User: A tryptophan on a strand, with an arginine next to it, marks this site on a DUF3885 domain-containing protein from Streptomycetaceae. I have its sequence and a starting nanobody, numbered sequentially rather than by an antibody scheme.

Target: MRYRFPERWVRFHALPEGKRYATSDADHAEILDRHHALLGDLLGVAPVGDGGLVAITCSWSATGAPTPRDSTVAATTPGAAHWRSDDLATEPGFHSWWHFYVSATDLRDSALDRLLLCVADDMTDGVILTEPACSWAVHPYDGGVDVFAESIGMRDELASAYAAWLPSTLQGP

Nanobody: EVQLVESGGGLVQAGGSLRLSCVASGIPIEEHFPAWYRQPPGNERDWVATITVGLLFYADSVKGRFTVSRDNAKNTLYLQMNSLEPEDTATYYCWDADKRIWGQGTLVTVSS

A model of the two together, with the target as the first chain:
């Protein structure tokens, strides 16, 4: 995503001063506050309708048969359906299957908060949040969040509004 | 090369029904989240509906009247439009967010 459309991409820290992992309830609240601010702004420009969020979550295995997601992750996304499985191995004879699952969630759903904290605490990876029209994407990870905005203008607005959260190497001009 | 080709538009009286088709090539639609948009005359494109695996999403303005579906064997997305109103008049487009590509559009005109 970043490689394909670098002008629409921006990265933010999830905690002050580039702190990677939460060490307190206050850190968890800050992580959630930052994600809610970004998602709230992105949803404010999204189409009205079935206006919640689409969550993509995953599991991994050595074979192409889908495997259950981690039970804590699965509990945050009830009703998720297997979407696709890809062998993302980089060498012949080695397999690293990713199994992707799709579910609906909502910014106001406490289950989304639990999913975001699973990512921030490095309990899962490969989470993508989008909206039903798929106009933007958010990739939370341990230590931060990548936003693939709908436009260069929206990317620039987010970077300006949340400049204090930008990594020092990615801030600017 | 990815292509999306819409068809099935036309003139219909208010209260009528119409079914649109979008044939995809170059992508398997079951591995993408294809969507319908519409552009009323002189207006911006508005999102209408999206189909995912097991989940269907609709704009409030069409919920209950429109149904999105797909036929994976034909690599085709459908939009069934019932109880059509004059405000549904628009060019309807198929969209793929991953490739960021539009179809050519098909015109639907709803007369009163």
């Amino acid at each position: 995503m970043r490689y394909r459309f670098p002008e629409r991409w921006v990265r933010f820290h999830a905690l002050p001063e580039g702190k990677r992992y939460a060490t307190s309830d206050a850190d968890h609240a800050e992580i959630l506050d930052r994600h809610h601010a970004l998602l709230g702004d992105l949803l404010g420009v999204a189409p009205v309708g079935d206006g919640g969020l689409v969550a993509i979550t995953c599991s991994w295995s050595a074979t192409g048969a889908p495997t259950p997601r981690d039970s804590t992750v699965a509990a945050t996304t009830p009703g998720a359906a297997h979407w696709r499985s890809d062998d993302l191995a980089t060498e012949p004879g080695f397999h690293s299957w990713w199994h992707f699952y799709v579910s609906a969630t909502d910014l106001r759903d406490s289950a989304l908060d639990r999913l975001l904290l699973c990512v921030a605490d490095d309990m899962t990876d490969g989470v993508i949040l989008t909206e039903p029209a798929c106009s933007w994407a958010v990739h939370p990870y341990d230590g931060g969040v990548d936003v693939f905005a709908e436009s260069i203008g929206m990317r620039d607005e987010l970077a300006s509004a949340y400049a204090a959260w930008l990594p020092s190497t990615l801030q600017g001009p | 090369e990815v292509q999306l080709v819409e068809s099935g538009g036309g003139l219909v009286q208010a209260g009528g029904s119409l079914r649109l088709s979008c044939v995809a090539s170059g992508i398997p639609i079951e591995e993408h989240f294809p969507a319908w948009y519409r552009q009323p005359p002189g207006n911006e494109r508005d999102w209408v509906a999206t189909i995912t695996v097991g989940l269907l999403f609709y704009a409030d303005s069409v919920k209950g009247r429109f149904t999105v579906s797909r036929d994976n064997a034909k690599n085709t997305l459908y939009l069934q439009m019932n109880s059509l109103e004059p405000e549904d008049t628009a060019t309807y487009y198929c969209w793929d967010a991953d490739k960021r590509i539009w179809g050519q559009g098909t015109l639907v005109t709803v007369s009163s």

How do they meet?

Advisor: All structures and binding effects here are model predictions, and experiments might show otherwise. The binder's CDR1 lies against target Trp83 and Arg84, while CDR2 covers the strand around Val102 and reaches Asp50. Framework residues meet the target's Pro132 loop, and CDR3 approaches its Arg4.

User: What does L55I do in CDR2?

Advisor: Predicted affinity holds steady. Isoleucine rests on target Ser103 and Ala104, as leucine does, and adds Val102, so either hydrophobic shape seems acceptable. The starting sequence remains the working design.

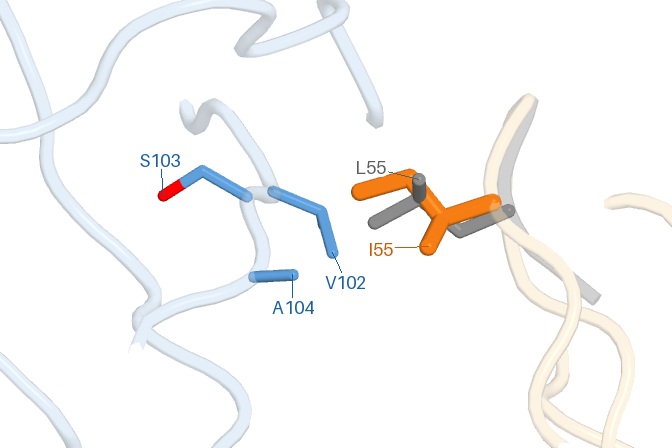
L55I beside target Val102, Ser103 and Ala104, with the old side chain gray, the new one orange and target residues blue. Dashes in these pictures mark polar contacts in a single prediction; the text follows the consensus of the predictions, so the two can differ.

User: And H32E in CDR1?

Advisor: The modelled interaction gets stronger. Histidine only grazes target Trp83, whereas Glu32 hydrogen-bonds to it through the binder's backbone and forms a salt bridge with target Arg84, which binder Glu31 gives up. Binder Tyr37 also gains a hydrogen bond to the target's Ala133 backbone, so the benefit may reflect better seating as much as charge. H32E joins the working design.

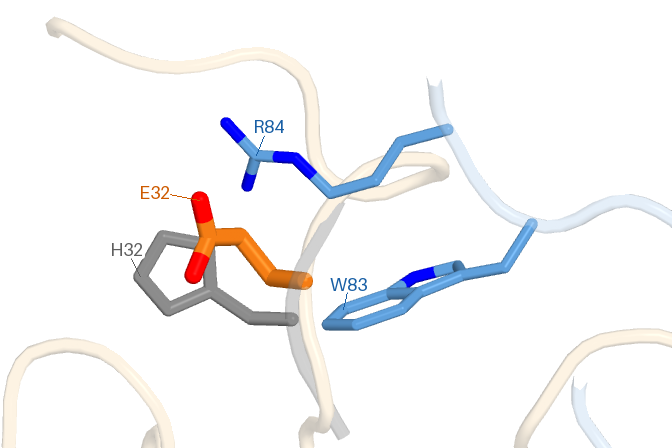
H32E with target Trp83 and Arg84.

User: How does V53Y fare in CDR2?

Advisor: It is expected to be a far weaker binder, and the substitution is dropped. Valine nestles against target Ala81 and Trp83, but the tyrosine variant has no reliable pose. The large ring probably cannot fit there.

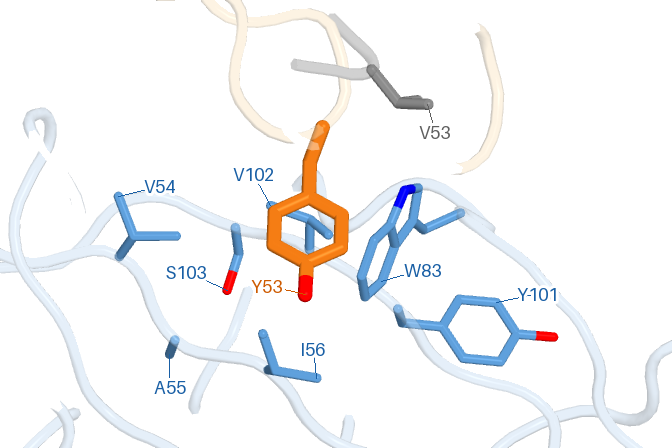
V53Y laid onto the earlier design's pose, near target Val54, Ile56, Trp83 and Val102.

User: What about F57I, in the same loop?

Advisor: Predicted affinity falls sharply, so Phe57 stays. Its ring lies against target Asp50, Val54 and Pro132, while the isoleucine variant cannot be placed with confidence. A shorter, branched side chain may fail to span that surface.

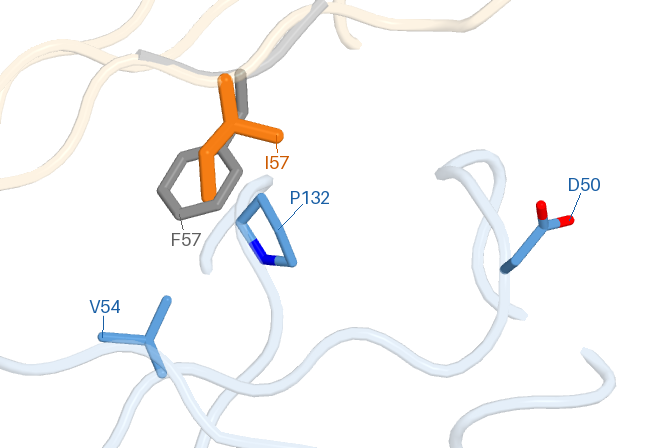
F57I with target Asp50, Val54 and Pro132.

User: Next, T50K at the start of CDR2?

Advisor: This is predicted to impair binding severely and is set aside. Threonine hydrogen-bonds to the backbone of target Pro132; with lysine, no dependable arrangement emerges. A long, charged side chain likely suits this close approach poorly.

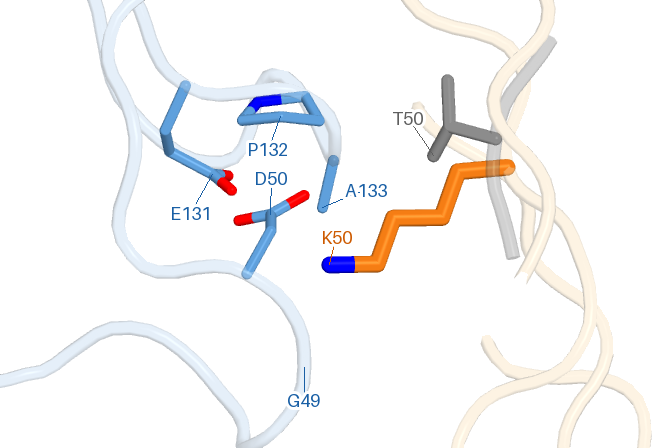
T50K near target Asp50, Glu131, Pro132 and Ala133.

User: What happens with G54N in CDR2?

Advisor: Predicted affinity rises. Glycine makes no consistent contact, but asparagine touches target Ala81 and hydrogen-bonds to the backbones of Gly79 and Val102. A neutral amide can both donate and accept hydrogen bonds, which plausibly suits exposed backbone. Although binder Glu32 loses its bonds to target Trp83 and Arg84, G54N is carried forward.

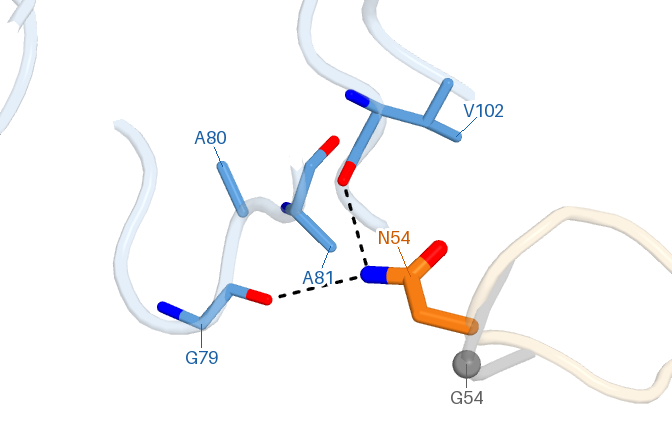
G54N with target Gly79, Ala80, Ala81 and Val102.

User: And D98L+R100D in CDR3?

Advisor: The modelled interaction gets much stronger, and both substitutions enter the working design. Asp98 hardly reaches target Arg4, whereas Leu98 lies against Trp83. Binder Arg100 rests on target Phe5 but sits near the like-charged Arg8; Asp100 merely brushes Arg4 and Phe5. Covering the tryptophan and easing repulsion could both help, but their shares cannot be separated. Binder Glu32 also regains its backbone bond to Trp83.

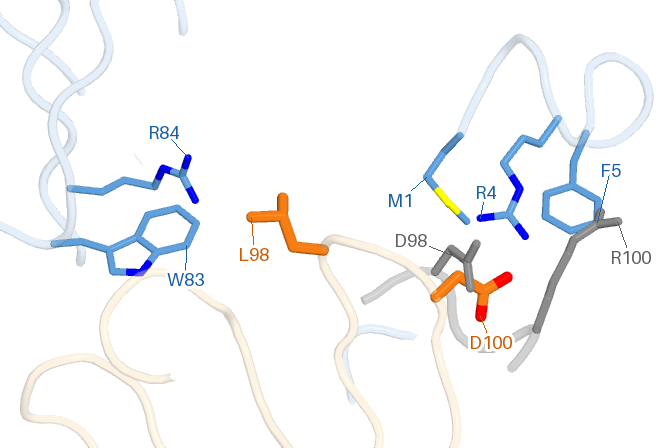
D98L+R100D, with the old binder laid onto the new pose, near target Arg4, Phe5, Trp83 and Arg84.

User: What does T52V do in CDR2?

Advisor: By the score it is on a par with the working design, which keeps threonine. Valine preserves the contact with target Val102 and adds Trp83, but binder Val53 loses Ala81 and His82. The changes may cancel.

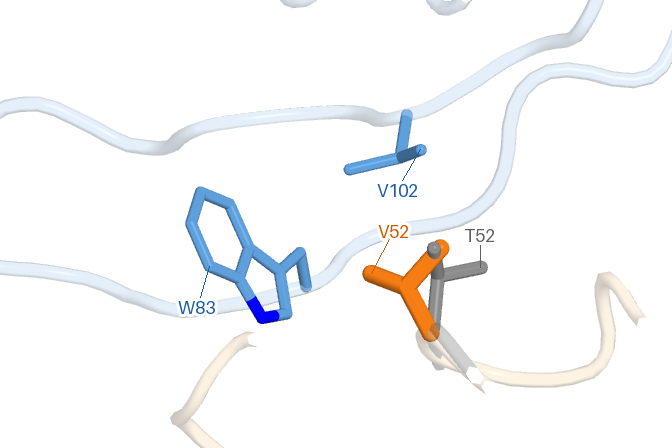
T52V with target Trp83 and Val102.

User: And T52I+L98I?

Advisor: Predicted binding is essentially unchanged, and neither is adopted. Ile52 adds target Val54 to threonine's Val102 contact, and Ile98 sits on Trp83 as leucine does. CDR1 trades some contacts along the way. Both positions appear to tolerate a branched hydrophobic side chain.

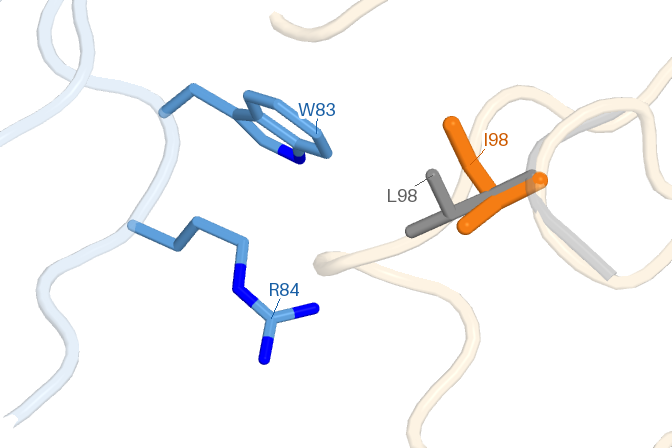
L98I with target Trp83 and Arg84.

User: How about L55P+K99G, across CDR2 and CDR3?

Advisor: The variant is far inferior by the score and is discarded. Pro55 keeps target Ala104 but loses leucine's contact with Ser103, and binder Val53 leaves His82 and Val102. Gly99 retains lysine's backbone hydrogen bond to target Arg4 and removes a like charge near Arg84. Proline might distort CDR2, or glycine loosen CDR3, but neither is tested alone.

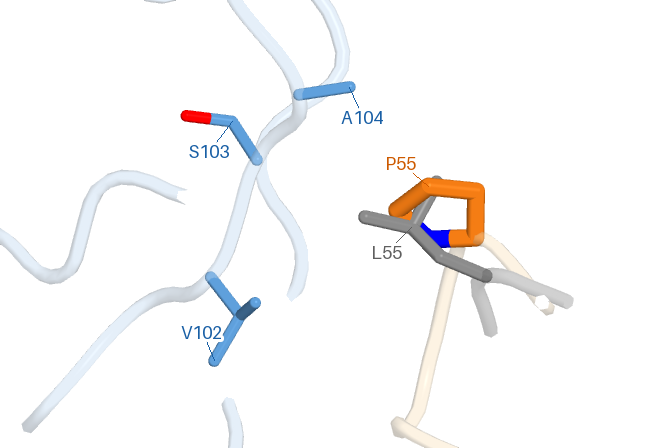
L55P with target Val102, Ser103 and Ala104.

User: What comes of N54E+W95I, also in CDR2 and CDR3?

Advisor: The modelled interaction gets much weaker, so the working design stands. Asn54 now simply rests on target Ala81, which glutamate scarcely touches. Binder Trp95 covers target Cys134, while isoleucine loses that contact and only skims Arg2. Either loss of packing could be responsible.

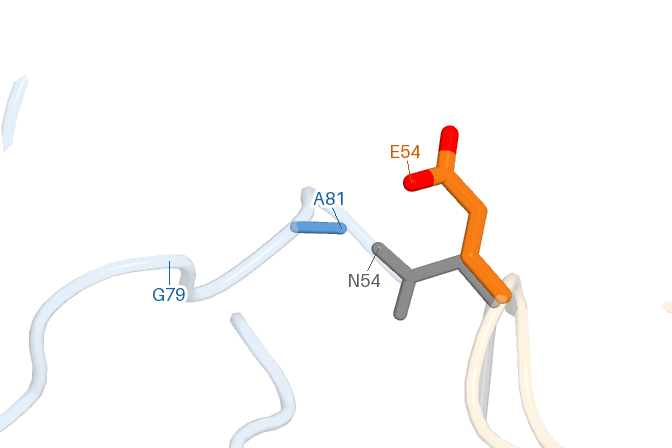
N54E with target Gly79 and Ala81.

User: Back in CDR1, what about E32S?

Advisor: Predicted affinity stays level, and Glu32 is retained. Serine makes the same backbone hydrogen bond to target Trp83. This suggests that the main chain matters more here than the negative charge.

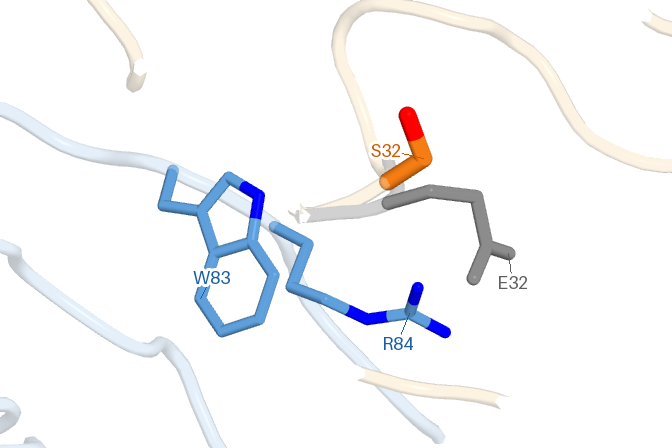
E32S with target Trp83 and Arg84.

User: And V53G?

Advisor: It is expected to be a weaker binder and is not kept. Valine now fits among target Ala81, His82, Trp83 and Val102, whereas glycine barely meets the latter pair. Together with the tyrosine variant, this implies a snug hollow that needs filling without crowding.

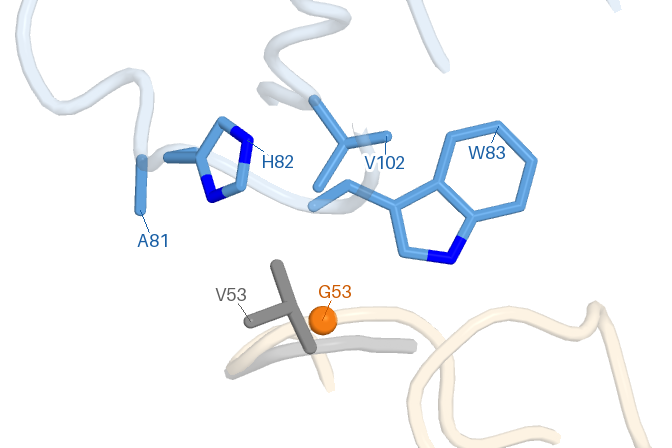
V53G with target Ala81, His82, Trp83 and Val102.

User: What does E31T do in CDR1?

Advisor: The modelled interaction is about as strong as before, so Glu31 stays. Threonine gives up glutamate's packing against target Arg84 but keeps the backbone hydrogen bond to it. Again, the side chain seems secondary.

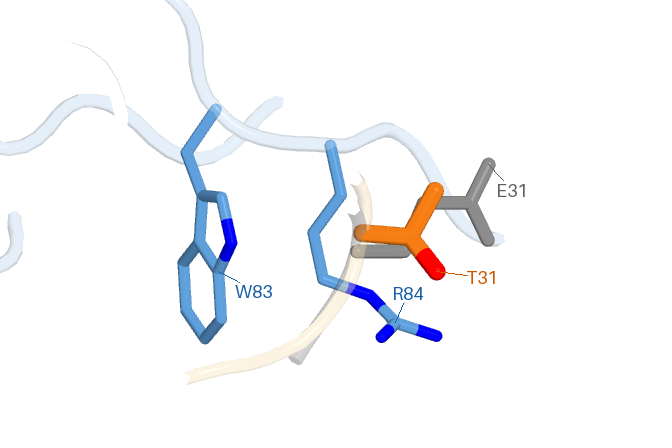
E31T with target Trp83 and Arg84.

User: How does V53A+N54D fare?

Advisor: The pair is predicted to impair binding and is left out. Ala53 keeps target Ala81, Trp83 and Val102 but loses valine's contact with His82. Asp54 has no lasting contact where asparagine meets Ala81. An underfilled hollow or an unpartnered charge could each contribute.

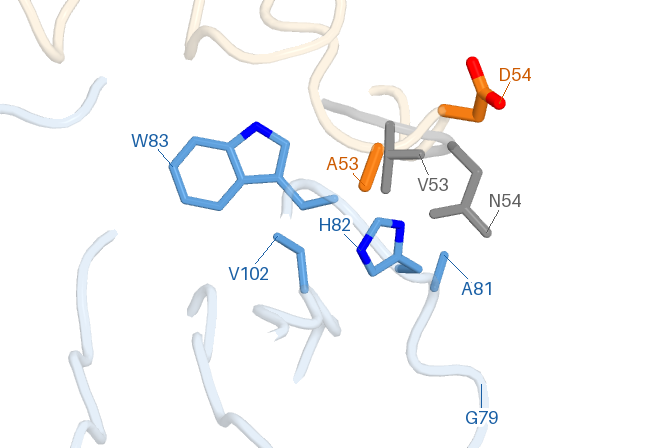
V53A+N54D with target Gly79, Ala81, His82, Trp83 and Val102.

User: And L56K in CDR2?

Advisor: Predicted affinity hardly moves, and leucine remains. Both side chains only graze target Asp50, so lysine gains no salt bridge. The position probably lies outside the main interface.

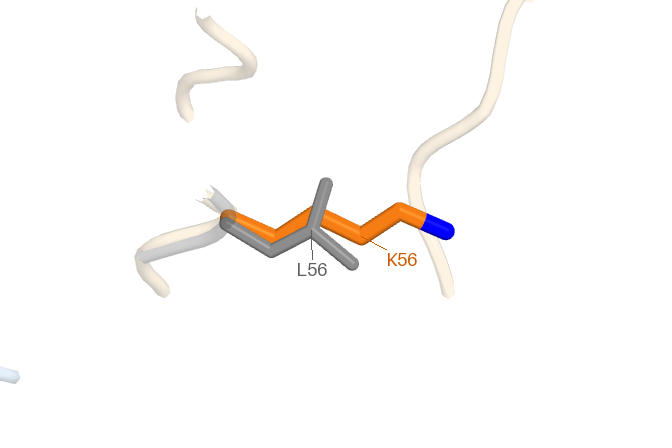
L56K, with no target residue close enough to be drawn.

User: Which design comes out best, and what does this target want?

Advisor: The best carries H32E+G54N+D98L+R100D and is expected to be a far stronger binder than the start.

Final nanobody: EVQLVESGGGLVQAGGSLRLSCVASGIPIEEEFPAWYRQPPGNERDWVATITVNLLFYADSVKGRFTVSRDNAKNTLYLQMNSLEPEDTATYYCWDALKDIWGQGTLVTVSS

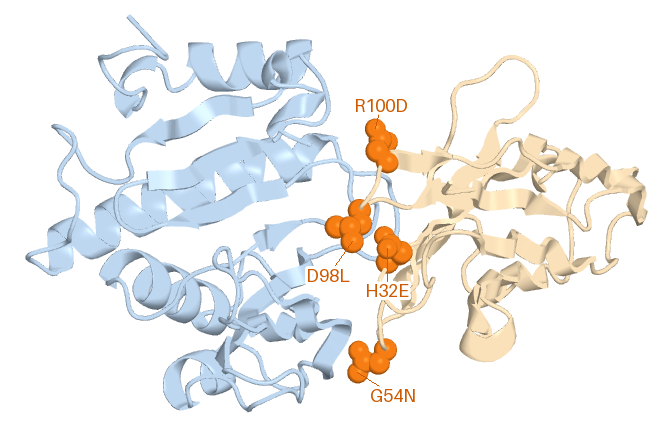
The whole final complex, with the target pale blue, the binder pale orange and the side chains that differ from the start as orange spheres.

The predictions favor hydrophobic cover for target Trp83, supplied by binder Phe33, Val53 and leucine or isoleucine at 98. In CDR2, they favor valine's size at 53, an aromatic ring at 57 against target Val54 and Pro132, threonine at 50 to bond with the Pro132 backbone, and asparagine at 54 beside Ala81. Binder 55 takes leucine or isoleucine. Trp95 on target Cys134 and aspartate at binder 100 belong to the preferred design, though neither is assessed alone.

Binder 31 and 32 hold target Arg84 and Trp83 through backbone bonds and allow some side-chain variation, as do positions 52 and 56. Framework Tyr37, Trp47 and Lys63 also contact the target, but are never varied.

The predictions argue against tyrosine or glycine at binder 53, lysine at 50 and isoleucine at 57. Acidic residues at 54, proline at 55, isoleucine at 95 and glycine at 99 also warrant caution, although the evidence against them comes only from paired substitutions.